Mutating a minibinder against a DUF1654 protein

The target is a DUF1654 domain-containing protein from the Azotobacter group, and the sequence used may be just one domain of it. Its site combines helices, strands and loops, with aliphatic and aromatic side chains alongside charged and polar ones.

Target sequence: MSFRAPVISHQNQISSYHRLVRRINHQVLSSPKAMAERQAILAPGPRDYPEDWERLLGEIEESDNVEMTRREDGSIHIRWSWPEQ

Starting minibinder, 78 residues: MLSPEERARELIRYADEHPDELEAELARLGISTRAWIRFVFDFSANPERVARGEGPPETRRIFRALRRLAARLRRRAR

All structures and outcomes here are computed, and none is measured. At the start, the binder meets the target mainly through helix 3, with Phe41 against target Ile60, Ile78 and Trp80. Helices 1 and 2 reach target Arg22, His26 and Leu29, while helix 4 lies against target Trp82. Each round mutates the template, meaning the best binder so far.

Round 1 is Arg9Trp + Asp42Tyr. Arg9, in helix 1, only grazes target Met35, while Asp42, in helix 3, hydrogen-bonds to target Asn65 and touches Pro83. The pair is predicted to be helpful and becomes the template. Trp9 rests on target Leu29 and Met35, and Tyr42 hydrogen-bonds to target Asp64 while lying against Asn65, Trp82 and Pro83. Both rings plausibly bury more nonpolar surface, though their contributions cannot be separated.

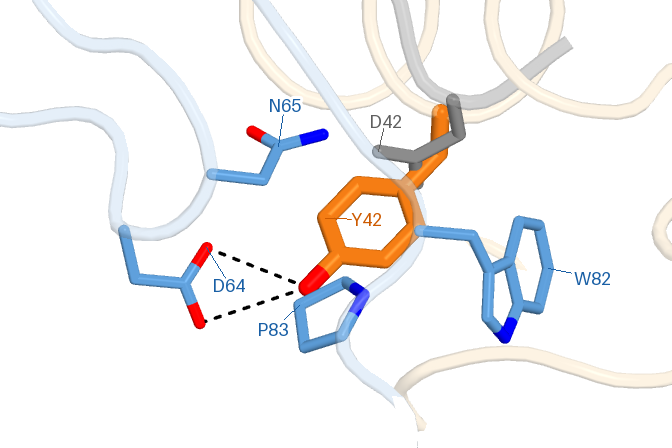
Asp42Tyr, with the old side chain in gray, the new one in orange, and target Asp64, Asn65, Trp82 and Pro83 in blue. Only one of the repeated predictions is pictured each time, with dashes for its possible hydrogen bonds; the discussion ignores those that don't recur across predictions.

Round 2 is Glu23Leu, in helix 2, where the glutamate touches target His18 and forms a salt bridge with Arg22. Predicted affinity is higher, and the mutation is kept. Leucine retains the His18 contact, while binder Asp16 now pairs with target Arg22 and hydrogen-bonds to His26. Removing one acid may free the arginine for another.

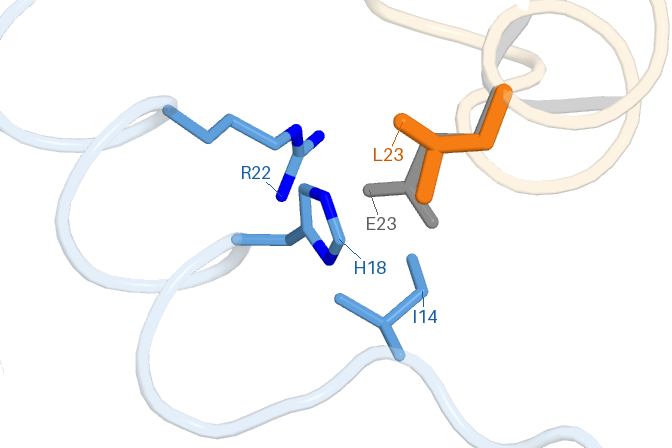
Glu23Leu beside target Ile14, His18 and Arg22.

Round 3 is Ser44Ala + Arg49Met. Ser44, in helix 3, hydrogen-bonds to target Trp80 and the backbone of Val28; Arg49, in helix 4, leans on target Trp82 and pairs with Glu84. The calculation favors the change, and both mutations carry forward. Ala44 and Met49 stay against their respective tryptophans without the polar bonds, which suggests that nonpolar contact is enough here.

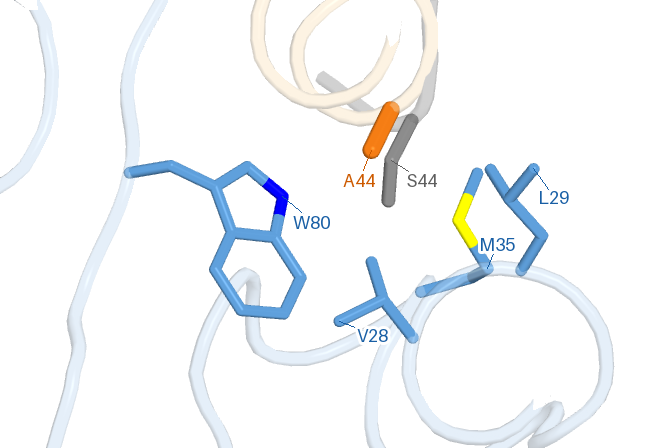
Ser44Ala among target Val28, Leu29, Met35 and Trp80.

Round 4 is Phe43Tyr, at a helix 3 position touching target Leu29. It is predicted to be very harmful and is dropped. Tyrosine still touches Leu29, although binder Thr33 loses target His18 and Val21, and binder Pro47 loses target Met35. The hydroxyl may be poorly accommodated, but the contacts do not explain so large an effect.

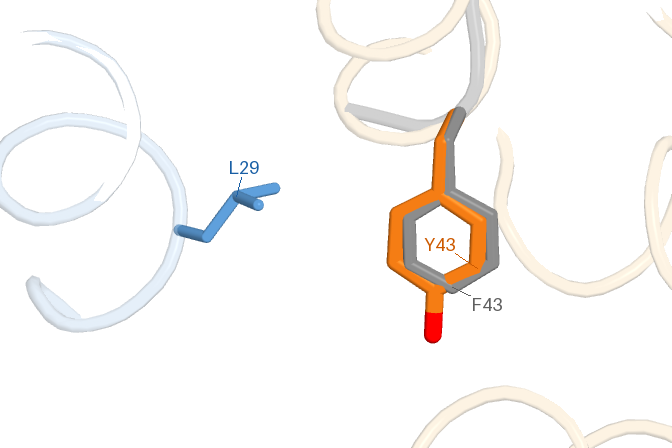
Phe43Tyr next to target Leu29.

Round 5 is Trp9Arg + Arg34Ser. Trp9 covers target Leu29 and Met35, and Arg34, in helix 3, lies along target Glu59 and forms a salt bridge with Glu62. Predicted affinity is far lower, so the template stands. Arg9 hardly reaches the nonpolar patch, and Ser34 makes a backbone hydrogen bond to Glu59 but has no charge to offer Glu62. Either loss could be responsible.

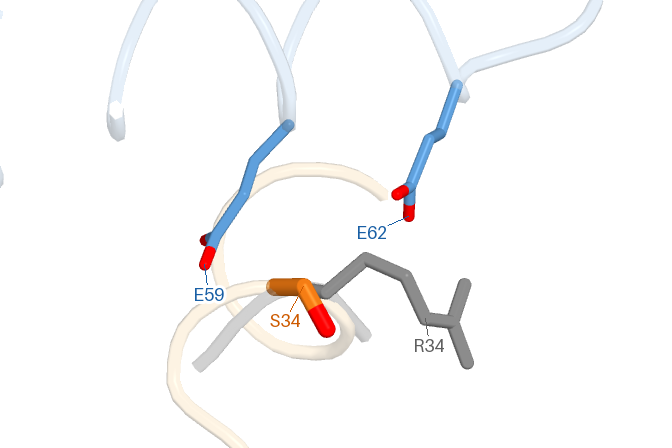
Arg34Ser with target Glu59 and Glu62.

Round 6 is Val40His + Ala44Trp, both in helix 3. Val40 sits on target Asn25 and Leu29, and Ala44 on target Trp80. The pair is strongly disfavored by the calculation and is discarded. His40 keeps only Asn25, while Trp44 hydrogen-bonds to that residue and spreads over target Val28, Leu29 and Trp80. The binder shifts, and its Asp16 loses the salt bridge to target Arg22, probably because the added bulk does not fit the original arrangement.

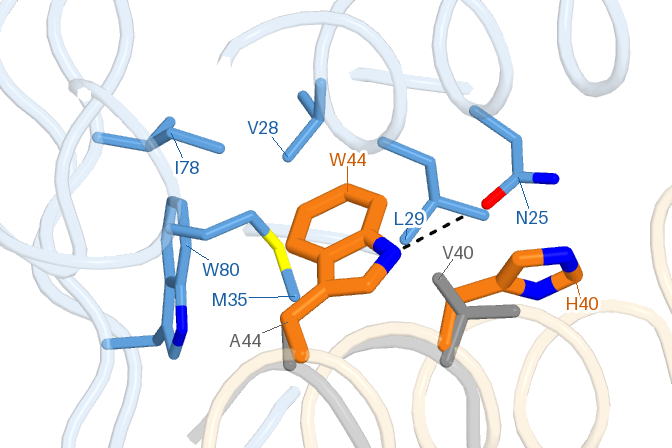
Val40His + Ala44Trp facing target Asn25, Val28, Leu29 and Trp80.

Round 7 is Arg34Trp, replacing the arginine beside target Glu59 and Glu62. This is expected to reduce affinity and is not kept. The indole reaches target Tyr17, Arg55 and Glu59, but the Glu62 salt bridge disappears and neighboring binder Thr33 loses contacts. This acidic patch seems to prefer a positive partner.

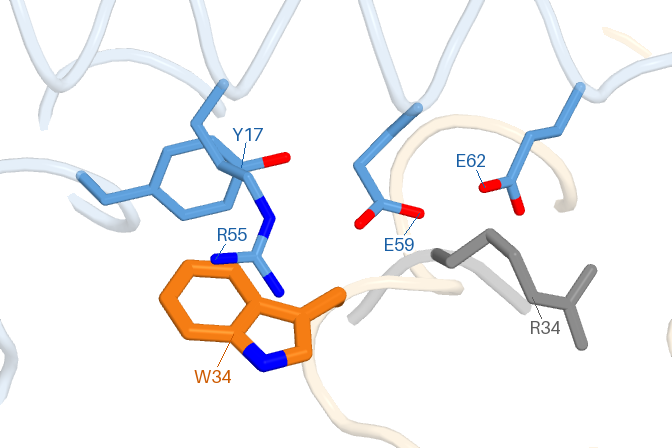
Arg34Trp near target Tyr17, Arg55, Glu59 and Glu62.

Round 8 is Ala44Leu + Gly55Val. Ala44 touches target Trp80, and Gly55, in a loop, just brushes target Trp82. The combination is predicted to diminish binding sharply and is set aside. Leu44 adds contacts with target Val28, Leu29 and Met35, and Val55 meets Trp82, yet binder Asp16 lets go of target Arg22. Crowding at 44 is again plausible, though the loop may also need glycine's flexibility.

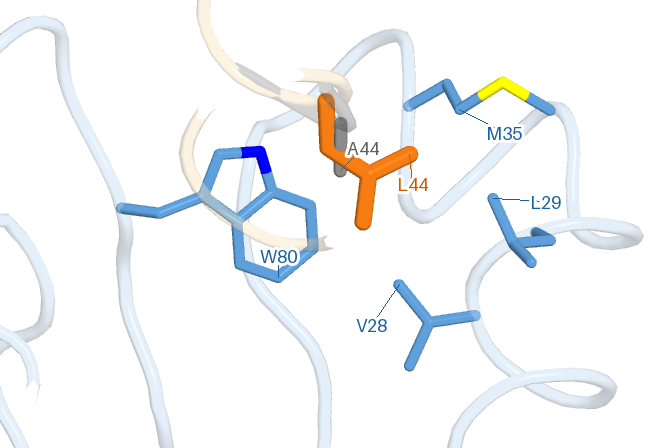
Ala44Leu among target Val28, Leu29, Met35 and Trp80.

Round 9 is Asp16Ser + Asp20Ser. Asp16, in helix 1, holds target Arg22 by a salt bridge and a backbone hydrogen bond; Asp20, in helix 2, has no lasting target contact. Predicted affinity is lower, and the template is unchanged. Ser16 makes no stable contact, and Ser20 only skims target Gln11 and Ile14. Losing the hold on Arg22 is the likelier cause, though it is not isolated.

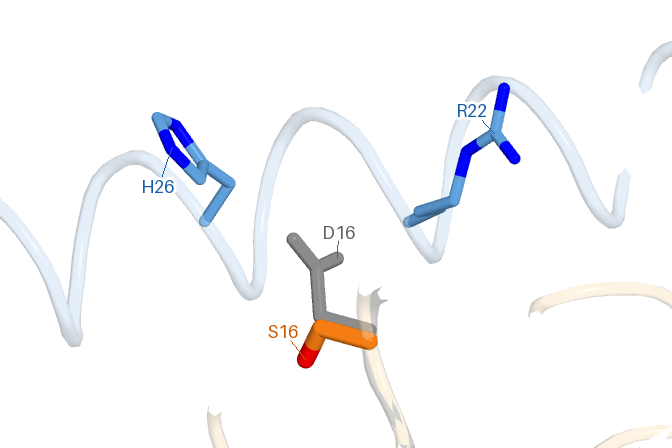
Asp16Ser opposite target Arg22 and His26.

Round 10 is Ile37Arg + Tyr42Trp, both in helix 3. Ile37 rests on target Val21 and Ile60, while Tyr42 hydrogen-bonds to target Asp64 and touches Asn65, Trp82 and Pro83. The calculation strongly disfavors the pair, and neither is kept. Arg37 bonds with target Glu59 and Ser63 but leaves Val21, and Trp42 trades Asp64 for a hydrogen bond to Asn65. Binder Arg38 also loses its salt bridge to target Asp64. The new polar bonds apparently do not repay these losses.

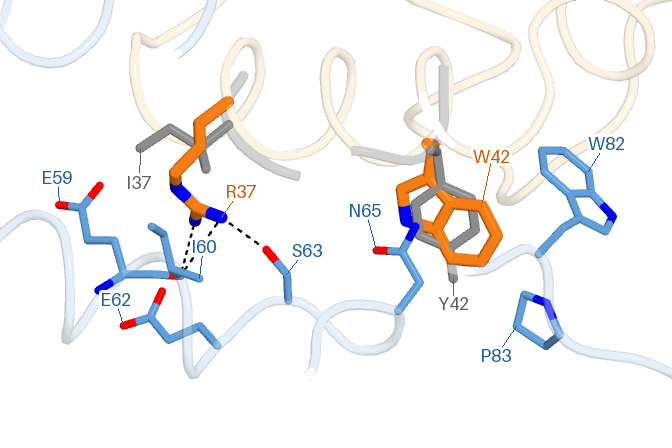
Ile37Arg + Tyr42Trp with target Glu59, Ile60, Ser63, Asn65, Trp82 and Pro83.

Round 11 is Tyr14Ile + Asp16Tyr + Ile62Val. Asp16 pairs with target Arg22, whereas binder Tyr14 in helix 1 and Ile62 in helix 5 have no persistent target contact. The set is expected to enhance affinity and becomes the template. Tyr16 keeps the backbone hydrogen bond and lies against target Arg22 and His26; the other two still do not engage the target. Ring packing may more than replace the salt bridge, but effects within the binder's own fold could contribute.

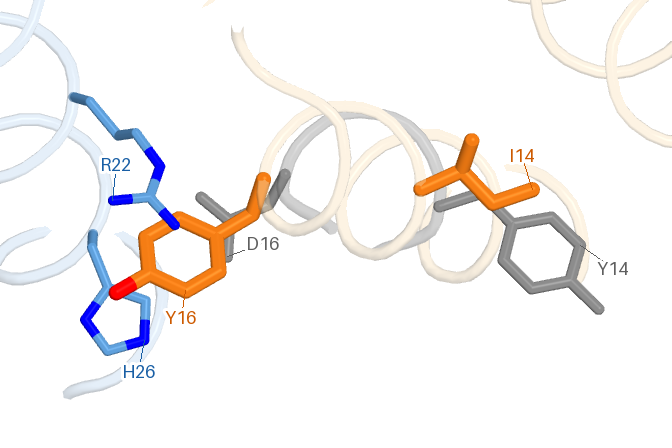
Tyr14Ile + Asp16Tyr with target Arg22 and His26.

Round 12 is Pro19Ala + Ala45Gly. Pro19, in helix 2, touches target Arg22. Ala45, in helix 3, meets target Ser81 and Trp82 and makes a backbone hydrogen bond to target Arg38. The pair is predicted to be very harmful and is dropped. Ala19 still touches Arg22, but Gly45 retains only the hydrogen bond. The missing methyl group may matter, and both mutations could loosen the backbone.

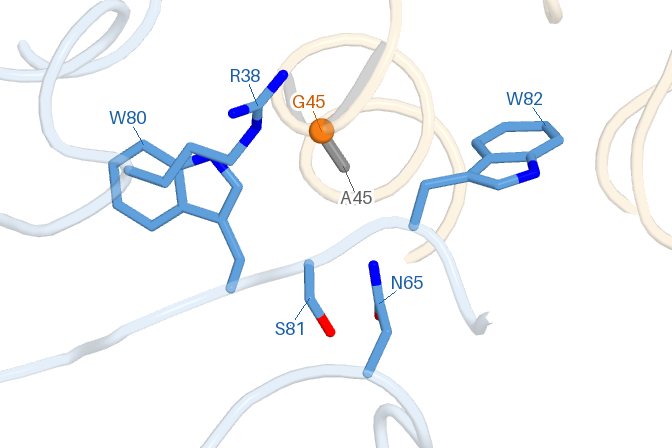
Ala45Gly near target Arg38, Ser81 and Trp82.

Round 13 is Met49Arg, a reversion of the residue lying on target Trp82. It is predicted to be harmless but no real gain, so Met49 stays. Arginine keeps the Trp82 contact and restores the salt bridge to target Glu84. Either long side chain seems to serve, which points to Ser44Ala as the likely source of the gain in round 3.

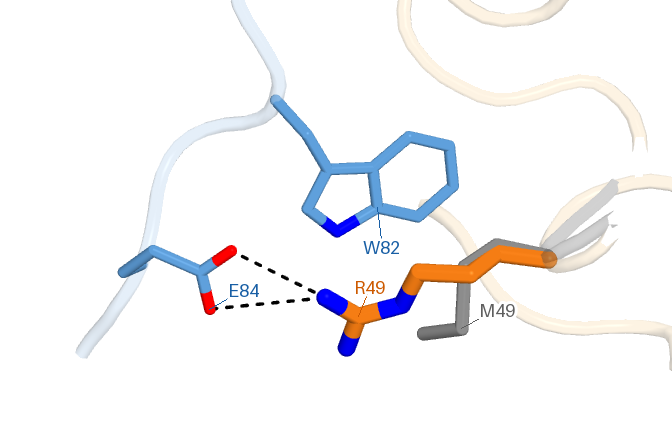
Met49Arg beside target Trp82 and Glu84.

Round 14 is Arg38Tyr + Val40Tyr + Ala44Lys, all in helix 3. Binder Arg38 touches target Ser63 and pairs with Asp64, Val40 meets target Asn25 and Leu29, and Ala44 meets target Met35 and Trp80. Predicted affinity is far lower, and the template stands. The binder can no longer be placed reliably, so new contacts cannot be read. Extra bulk and a charge against nonpolar surface are reasonable suspects, as is the lost salt bridge.

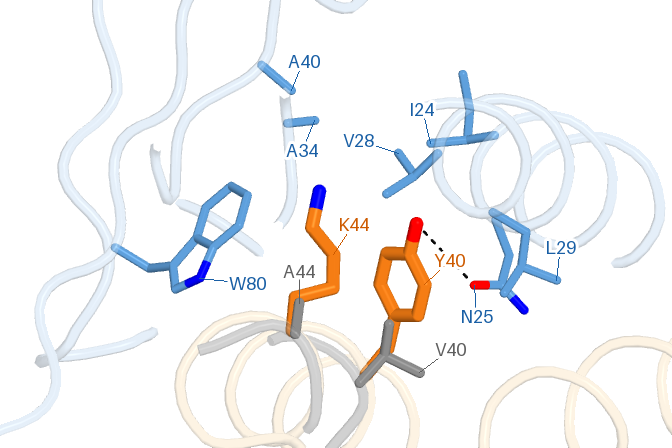
Val40Tyr + Ala44Lys with target Asn25, Val28, Leu29 and Trp80.

Round 15 is Thr33Tyr, at a helix 3 position touching target Val21. Predicted affinity is about the same, and Thr33 remains. The ring covers target Tyr17, His18 and Val21, but binder Arg34, Ile37 and Arg38 each give up contact, so gains and losses may cancel.

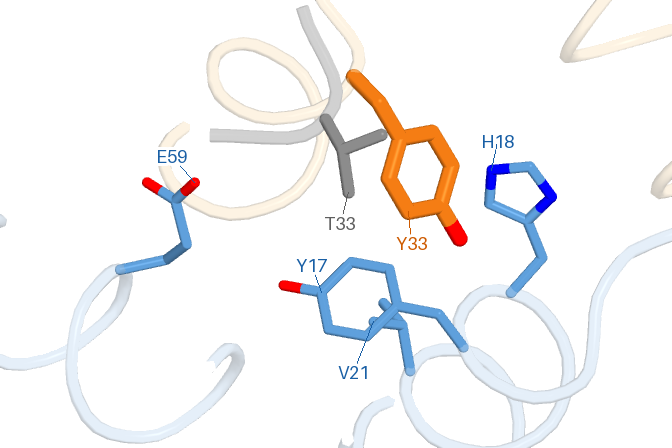
Thr33Tyr near target Tyr17, His18, Val21 and Glu59.

Round 16 is Ile37Val + Ala44Leu. Ile37 spans target Val21 and Ile60, and Ala44 sits against target Met35 and Trp80. The pair is expected to reduce affinity greatly and is discarded. No dependable placement emerges, so contacts offer no explanation. The result fits crowding at 44, though shortening residue 37 may also cost packing.

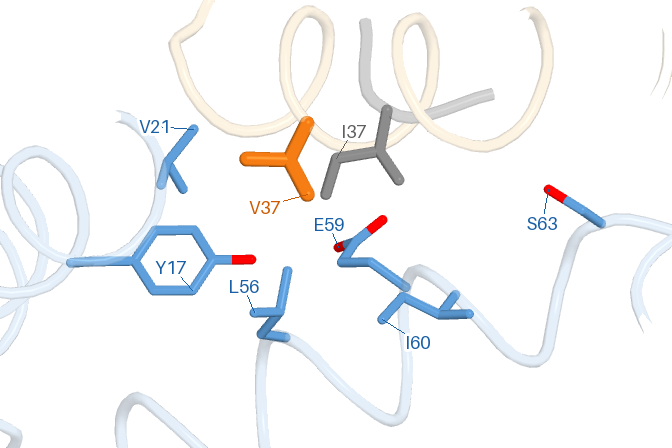
Ile37Val among target Tyr17, Val21, Leu56 and Ile60.

The best design is the template from round 11, carrying Arg9Trp + Tyr14Ile + Asp16Tyr + Glu23Leu + Asp42Tyr + Ser44Ala + Arg49Met + Ile62Val. The calculation favors it strongly over the start and models its interface with confidence.

Final sequence: MLSPEERAWELIRIAYEHPDELLAELARLGISTRAWIRFVFYFAANPEMVARGEGPPETRRVFRALRRLAARLRRRAR

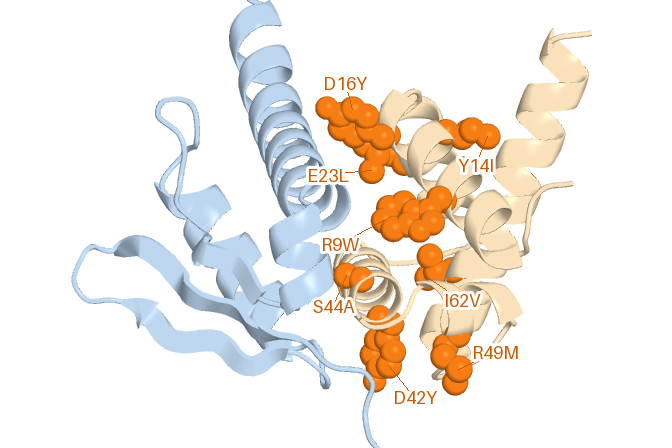
The whole final complex, with the target pale blue, the binder pale orange, and side chains that differ from the start as orange spheres.

For this target, the predictions favor a closely fitting, mostly nonpolar face on binder helix 3. Phe41, never varied, sits among target Val28, Ile60, Val66, Ile78 and Trp80. Around it they favor aliphatic Ile37 and Val40, phenylalanine over tyrosine at 43, and alanine at 44 and 45. Binder Arg34 and Arg38 supply positive charge for target Glu62 and Asp64. Aromatic rings suit the flanks, with Trp9 on target Leu29 and Met35, Tyr16 on target Arg22 and His26, and Tyr42 between target Asp64 and Trp82. Leucine is preferred to glutamate at binder position 23, while 33 accepts threonine or tyrosine and 49 methionine or arginine.

The predictions argue against removing the charge at binder position 34, adding one at 37, or trimming 16 to serine or 45 to glycine, although most of this evidence comes from combined mutations. The most consistent warning is at 44, where every design with a side chain larger than alanine or serine is strongly disfavored, even when that side chain touches more of the target.